Interviewer: What is the target?

Designer: An anti-sigma factor antagonist from Desulfatibacillum, possibly just one domain of it. Our binder is an antibody Fv. Every structure and outcome here is a model's prediction, plausible but untested by experiment.

Interviewer: The target sequence is: MRIHSKQEQDVMILTPMEKNIDASIQDEFKAALVEAIDEGHKKIVLDLSHVKFLDSSGLGVMVSMVKKLSGSGALAFCGIQEQVGQVFSLTRLDRVFNIYPNKNVALDALVSKGPATEGAV

The starting Fv is: VH: EVQLVQSGAEVKEPGSSVKVSCKASGGTFNNLFISWVRQAPGQGLEWMGVITPGFGTANYAQKFQGRVTITADESTTTVYMELSSLRSDDTALYYCARADLVGVFPDGIDVIFDPWGQGTLVTVSS VL: AIRMTQSPSSLSASVGDRVTITCRASQSIYEALNWYQQKPGKAPKVLIYGASSLQSGVPSRFSGSGSGTDFTLTISRLQPEDFATYYCQQFFSPEISFGGGTKVEIK

Predicted complex (target, then binder):
Amino acid sequence: MRIHSKQEQDVMILTPMEKNIDASIQDEFKAALVEAIDEGHKKIVLDLSHVKFLDSSGLGVMVSMVKKLSGSGALAFCGIQEQVGQVFSLTRLDRVFNIYPNKNVALDALVSKGPATEGAV
Amino acid sequence: EVQLVQSGAEVKEPGSSVKVSCKASGGTFNNLFISWVRQAPGQGLEWMGVITPGFGTANYAQKFQGRVTITADESTTTVYMELSSLRSDDTALYYCARADLVGVFPDGIDVIFDPWGQGTLVTVSS
Amino acid sequence: AIRMTQSPSSLSASVGDRVTITCRASQSIYEALNWYQQKPGKAPKVLIYGASSLQSGVPSRFSGSGSGTDFTLTISRLQPEDFATYYCQQFFSPEISFGGGTKVEIK
């Protein structure tokens, strides 16, 4: 699985280069997110701008990672394409996930919040 | 393999509520998306809503908004659908089903229902 | 909500016939269209997803076609076990909806 990573200030930006995030790459996708957390990154932007497809496995990884960071950090999402956005609307994960139009807006939001603001109003 | 087993048939009075259970086995409960679909006698299929058990968030069809509540209990791997203010036209077979995300060629996402529970008949006496 | 109109509402056909069922969406849904078979007393079973993809274990006499607003389910050689009601279902909108169904009766 190809994932580009870039740190901006105290935010790690992860950009999967795969068109599909599905059961075939689920373990590698989860491992990449867990590795960033284990390296001490508390603020993560997941840039989905190249992603055209998610299955239940890929979505389950995202749910798990939001929960893992909920008390200690933040996971933000950006670059959601239309059909992926329809899945987020169907499941109402759009009300749970911090979703931004692009990585720059997501970065600005996470930098301005300071560390570990999960659960704030 | 995911399996869904529902509670038994119920007979209810108009104006009351019914709560139908759907026990999931196989797979990871918090990664499932469980939908409810009903079918009145001799009629078609009608989507009621879906729950994401991992966060307890639910989305409801507009027709049922305000009357339906879908909840999940992780400890028993069970999803519940509660329909309130029952009317005679709520008499139906109520199904739970896993909402499964599938890829379509060349670039697309679709949602199918597979598997289904066996159905729960709810009869609202007139 | 996206309305799904199925035609015909019912039909009678003989074993071996080619049967065609149509589903029309009130707006473009691209290829996000599924076909289900339901036999009396049973839960629905997915046959076709993404307009044309055959679900595993489904006989090859079932096929789907179409995109946008107009979709077709075809049974190339009707068998006695194909007596059932068939439903289309869309996912393009966040509110999922089904067609009204097509009952296939074998003469």
């Amino acid at each position: 699985m190809r994932i580009h990573s870039k740190q901006e200030q105290d935010v790690m930006i992860l950009t999967p280069m795969e068109k599909n995030i599905d059961a075939s790459i689920q373990d590698e996708f989860k491992a990449a997110l867990v590795e960033a957390i284990d390296e001490g990154h508390k603020k993560i932007v997941l840039d989905l701008s190249h992603v055209k497809f998610l299955d239940s496995s890929g979505l389950g990884v995202m749910v798990s990672m939001v929960k893992k960071l909920s008390g200690s950090g933040a996971l933000a999402f950006c670059g959601i394409q239309e059909q992926v956005g329809q899945v987020f609307s169907l499941t109402r994960l759009d009300r749970v996930f911090n979703i931004y139009p692009n990585k720059n807006v997501a970065l600005d939001a996470l930098v301005s919040k300071g560390p570990a603001t999960e659960g704030a109003v | 393999e995911v399996q869904l087993v529902q509670s038994g048939a119920e007979v209810k009075e108009p104006g009351s509520s019914v709560k139908v259970s759907c026990k999931a086995s196989g797979g990871t409960f918090n990664n499932l998306f469980i939908s409810w679909v009903r079918q009145a006698p001799g009629q078609g299929l009608e989507w009621m809503g879906v729950i994401t058990p991992g966060f307890g968030t639910a989305n409801y069809a507009q027709k049922f908004q305000g009357r339906v509540t879908i909840t999940a209990d992780e400890s028993t791997t069970t999803v519940y659908m509660e329909l309130s203010s029952l009317r005679s036209d709520d008499t139906a077979l109520y199904y739970c089903a896993r909402a499964d995300l599938v890829g379509v060629f060349p670039d697309g996402i679709d949602v199918i229902f597979d598997p289904w529970g066996q159905g729960t008949l709810v009869t609202v006496s007139s | 909500a996206i309305r799904m109109t199925q035609s015909p509402s019912s039909l009678s056909a003989s074993v071996g016939d080619r049967v065609t069922i149509t589903c029309r969406a009130s707006q473009s849904i691209y290829e996000a269209l599924n076909w289900y078979q339901q036999k009396p007393g049973k839960a629905p079973k997915v046959l076709i997803y993404g307009a044309s993809s055959l679900q595993s274990g489904v006989p090859s006499r079932f096929s789907g076609s179409g995109s946008g607003t107009d979709f077709t389910l075809t049974i190339s050689r009707l068998q006695p076990e194909d007596f059932a009601t068939y439903y289309c279902q869309q996912f393009f909108s966040p509110e999922i909806s089904f067609g009204g169904g097509t009952k296939v009766e074998i003469k």

Where do they meet?

Designer: Mainly on helices around Ser56 to Lys67 and Gln83 to Val96, plus neighboring loops. Target residues carry no prefix; H: and L: mark the heavy and light chains, each numbered sequentially.

Interviewer: What does aspartate in place of L:Pro94 do?

Designer: It is predicted to improve binding greatly. In CDR-L3, proline only grazes Ser89 and Leu90. Aspartate hydrogen-bonds to Ser89 and forms a salt bridge with Arg92, plausibly suiting this polar edge. The mutant becomes the template for further substitutions.

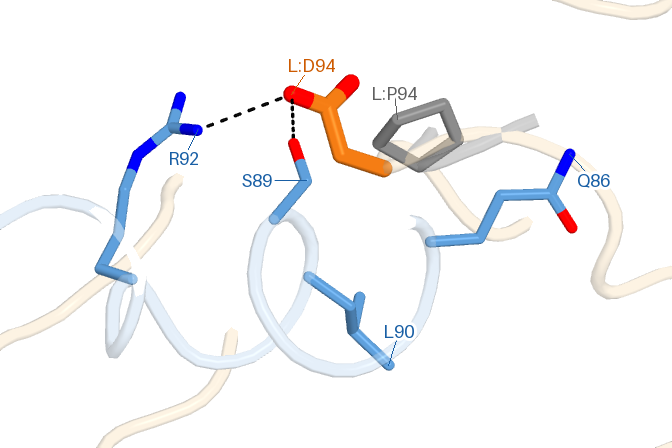
Aspartate in place of L:Pro94 near Ser89 and Arg92, with the old side chain gray, the new orange and target residues blue. Each close-up shows one of several predicted models, with close polar atoms joined by dashes; a bond that most other predictions lack is treated as absent in the text.

Interviewer: And asparagine in place of H:Thr52, with serine in place of H:Asn59?

Designer: The modelled interaction gets much weaker. The original CDR-H2 residues hydrogen-bond to the backbone of Thr91 and Leu90 respectively, and H:Asn59 also bonds to Arg92. The mutant has no reliable pose, so its contacts are unknown. The template stays.

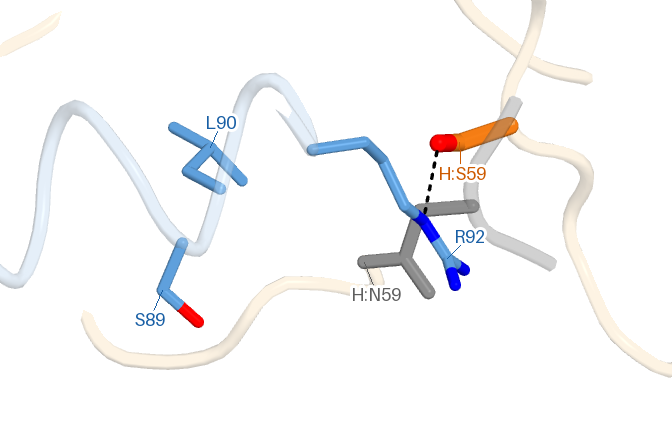
Serine in place of H:Asn59, with Ser89, Leu90 and Arg92.

Interviewer: What about asparagine in place of H:Thr52 alone?

Designer: That is predicted to impair binding severely, again without a trustworthy pose. Asparagine can hydrogen-bond, but perhaps its shape fits poorly beside Thr91. It suffices for the loss, leaving serine's effect unresolved.

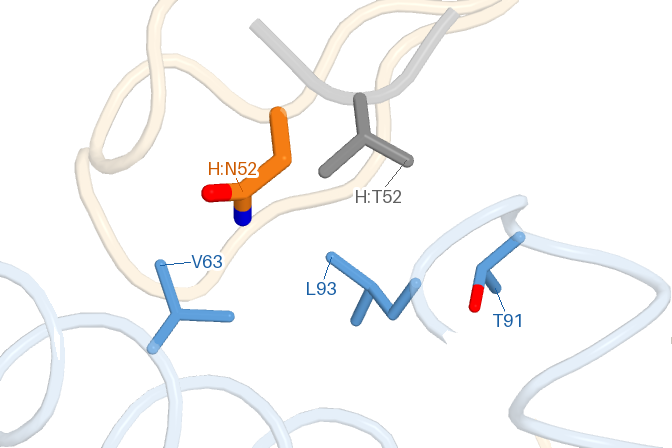
Asparagine in place of H:Thr52, with Val63, Thr91 and Leu93.

Interviewer: And valine in place of H:Thr52?

Designer: The modelled interaction gets stronger. Valine trades the hydrogen bond for packing against Thr91, although heavy-chain contacts with Ser56 and Gly60 lapse. It shares threonine's compact, branched shape, which asparagine lacks, so shape probably matters more here than polarity. Valine is carried forward.

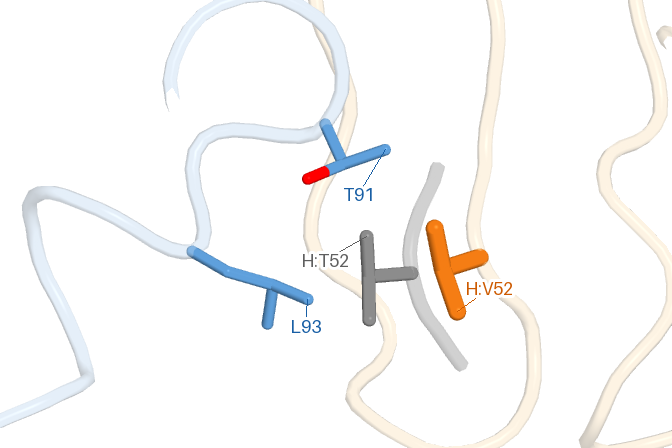
Valine in place of H:Thr52, with Thr91 and Leu93.

Interviewer: What about isoleucine in place of both H:Gly103 and H:Val111?

Designer: This CDR-H3 pair is predicted to improve binding. Glycine hardly reaches Phe53, whereas H:Ile103 lies against Asn20, Phe53, Leu54 and Asp55. Position 111 only brushes Leu90 either way. Contacts with Ser56 and Gly60 return, while H:Asp107 loses its salt bridge to Lys52. Filling empty space may help, but neither substitution is isolated. Both join the template.

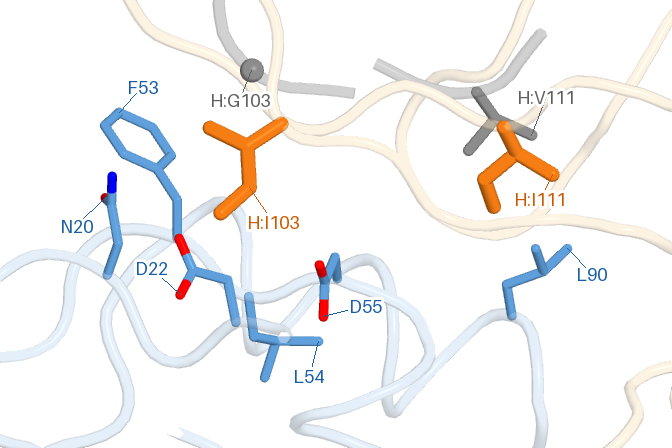
Isoleucine in place of H:Gly103 and H:Val111, with Asn20, Phe53, Leu54, Asp55 and Leu90.

Interviewer: How does leucine in place of H:Phe33 fare with tyrosine in place of H:Leu101?

Designer: Predicted binding is badly impaired. Position 33, in CDR-H1, moves its contact from Leu59 to Ser56. H:Leu101, in CDR-H3, rests against Asp55, Ser56 and Val87, and its backbone makes two hydrogen bonds to Ser56. Tyrosine bonds to the Leu54 and Asp55 backbone instead. Losing the Ser56 anchor may hurt, though either substitution could be responsible. Neither is kept.

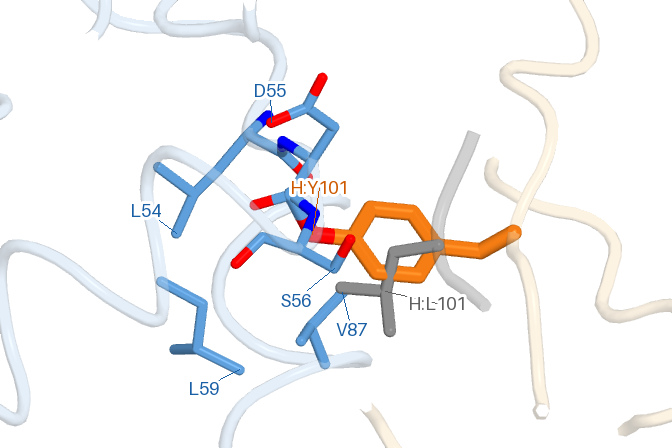
Tyrosine in place of H:Leu101, with Leu54, Asp55, Ser56 and Val87.

Interviewer: And methionine in place of H:Asn59, with leucine in place of L:Ile96?

Designer: The modelled interaction weakens sharply, and no dependable pose emerges. Methionine cannot reproduce asparagine's hydrogen bonds to Leu90 and Arg92, while L:Ile96, in CDR-L3, also touches Leu90. The pair may disturb that spot from two sides, so the template stands.

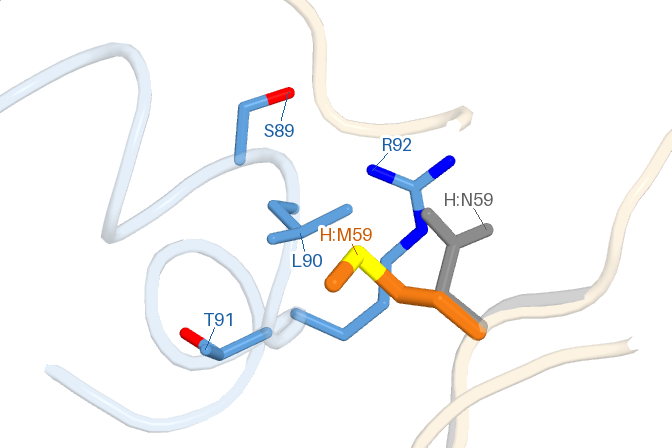
Methionine in place of H:Asn59, laid onto the earlier pose, with Leu90 and Arg92.

Interviewer: What does leucine in place of L:Ile96 do by itself?

Designer: It is predicted to impair binding, though less than the pair, suggesting methionine adds harm. Leucine still touches Leu90, but the pose shifts and H:Phe55 loses Leu93 and Phe97. Isoleucine's branching may seat the binder better, and it stays.

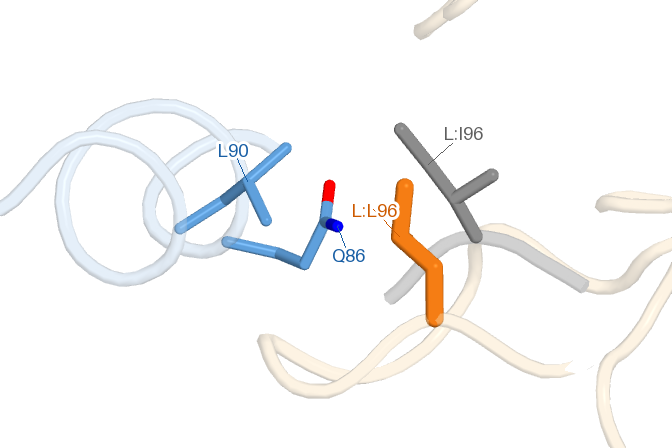
Leucine in place of L:Ile96, with Gln86 and Leu90.

Interviewer: And serine in place of H:Asp107?

Designer: The modelled interaction becomes far weaker. In the template, this CDR-H3 aspartate forms a salt bridge with Lys19 and touches Phe53. Neutral serine meets Gln83 instead, in a shifted pose that also parts H:Phe55 from Leu93 and Phe97. The charge may help position the loop, and aspartate remains.

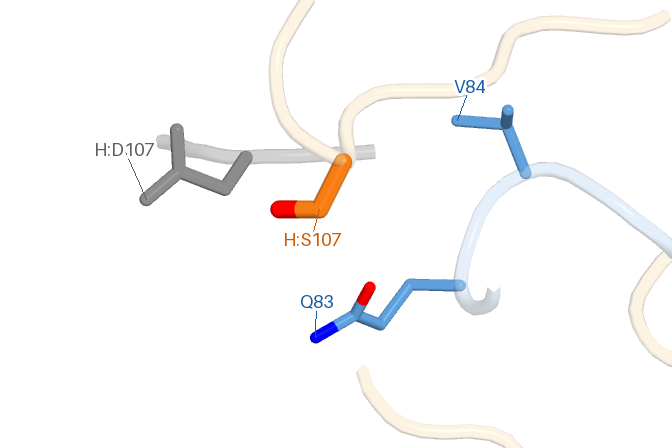
Serine in place of H:Asp107, with Gln83 and Val84 and the old binder laid onto the new pose.

Interviewer: What about valine in place of H:Ile103, with serine in place of L:Ile96?

Designer: Together they are predicted to impair binding greatly. Valine keeps Phe53 and Leu54 but misses Asn20 and Asp55. Serine makes no lasting contact, and Leu90 also loses H:Trp47 and H:Val50. Reduced nonpolar packing at either site could explain it. Both isoleucines stay.

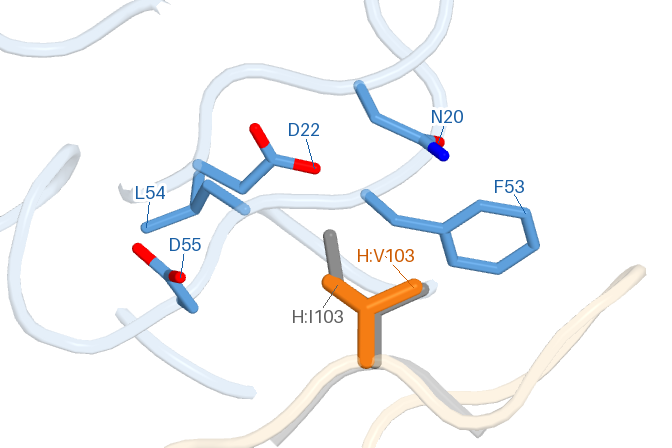
Valine in place of H:Ile103, with Asn20, Phe53, Leu54 and Asp55.

Interviewer: And valine in place of H:Phe33, with alanine in place of H:Gly54?

Designer: The modelled interaction strengthens. Valine only skims Leu59, where phenylalanine packs closely, and alanine, in CDR-H2, retains glycine's backbone hydrogen bond to Lys67. L:Asp94 loses its Arg92 salt bridge. These contacts don't explain the gain, and neither substitution can be credited alone. Both enter the template.

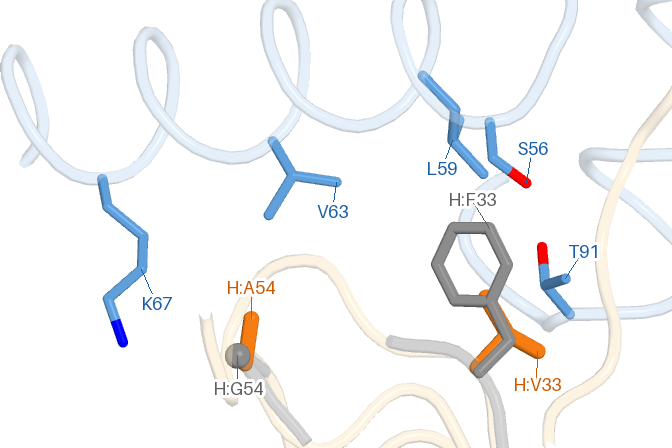
Valine in place of H:Phe33 and alanine in place of H:Gly54, with Leu59, Lys67 and Thr91.

Interviewer: What about glycine in place of H:Ala58, with valine in place of H:Leu101?

Designer: Binding is predicted to be heavily impaired. In CDR-H2, alanine scarcely meets Arg92; glycine gains a backbone hydrogen bond to Thr91, but H:Asn59 loses its bond to Leu90. Valine keeps Val87 and one Ser56 bond, yet no longer packs against Asp55 or Ser56. It may be too short, though glycine could contribute. The template is unchanged.

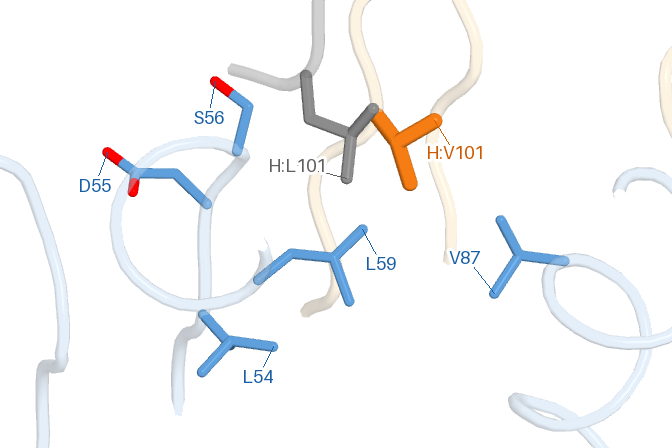
Valine in place of H:Leu101, with Asp55, Ser56 and Val87.

Interviewer: And glutamate in place of H:Asn59, with lysine in place of H:Leu101?

Designer: The modelled interaction gets much weaker, with no credible pose. Glutamate cannot donate asparagine's hydrogen bond to the Leu90 backbone, and lysine would bring charge near nonpolar Val87. Either might be the cause; neither is adopted.

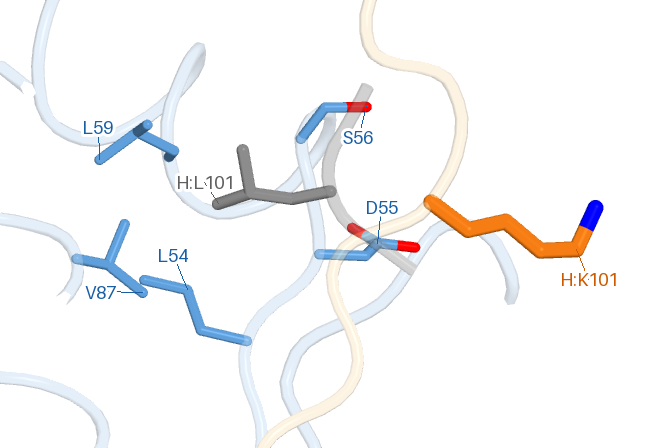
Lysine in place of H:Leu101, with Asp55, Ser56 and Val87.

Interviewer: What does isoleucine in place of H:Leu101 do?

Designer: It is predicted to impair binding severely. Both Ser56 hydrogen bonds and the Val87 contact survive, but packing moves from Asp55 and Ser56 to Leu59, and H:Ile103 loses Asn20, Phe53 and Asp55. Leucine's exact shape seems to support the surrounding loop, so it stays.

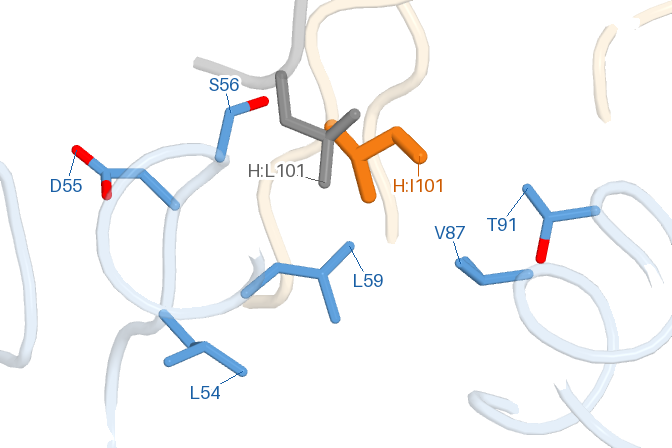
Isoleucine in place of H:Leu101, with Asp55, Ser56, Leu59 and Val87.

Interviewer: Which design is best overall?

Designer: The template carrying L:Asp94, H:Val33, H:Val52, H:Ala54, H:Ile103 and H:Ile111. Its pose is confident and its predicted binding far stronger than the starting Fv's.

Its sequence is: VH: EVQLVQSGAEVKEPGSSVKVSCKASGGTFNNLVISWVRQAPGQGLEWMGVIVPAFGTANYAQKFQGRVTITADESTTTVYMELSSLRSDDTALYYCARADLVIVFPDGIDIIFDPWGQGTLVTVSS VL: AIRMTQSPSSLSASVGDRVTITCRASQSIYEALNWYQQKPGKAPKVLIYGASSLQSGVPSRFSGSGSGTDFTLTISRLQPEDFATYYCQQFFSDEISFGGGTKVEIK

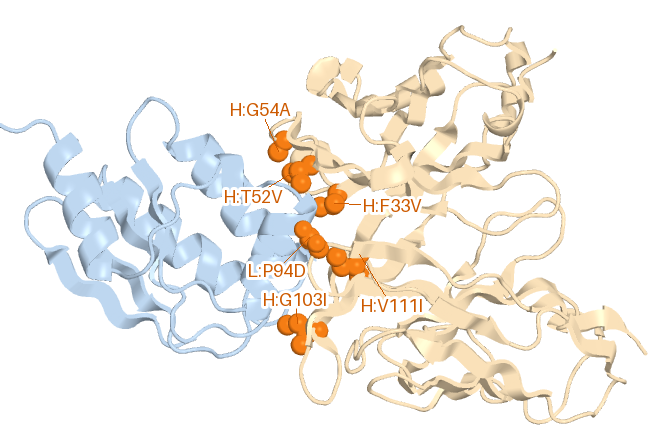
The final complex, with the target pale blue, the binder pale orange and changed side chains as orange spheres.

Interviewer: What does this target want from a binder?

Designer: The predictions favor nonpolar packing with polar anchors around it. Aromatic H:Phe55 covers the patch around Val63, Leu93 and Phe97, compact H:Val52 meets Thr91, and L:Ile96, H:Trp47 and H:Val50 surround Leu90. H:Leu101, H:Ile103 and H:Ile109 span the surface from Phe53 to Val87. The anchors are aspartates at L:94 by Ser89 and H:107 by Lys19, plus H:Asn59 at the Leu90 backbone, though its replacements appear only in pairs.

The predictions argue against asparagine at H:52, serine at H:107, and even swapping leucine and isoleucine at H:101 or L:96, where shape appears to matter as much as hydrophobicity.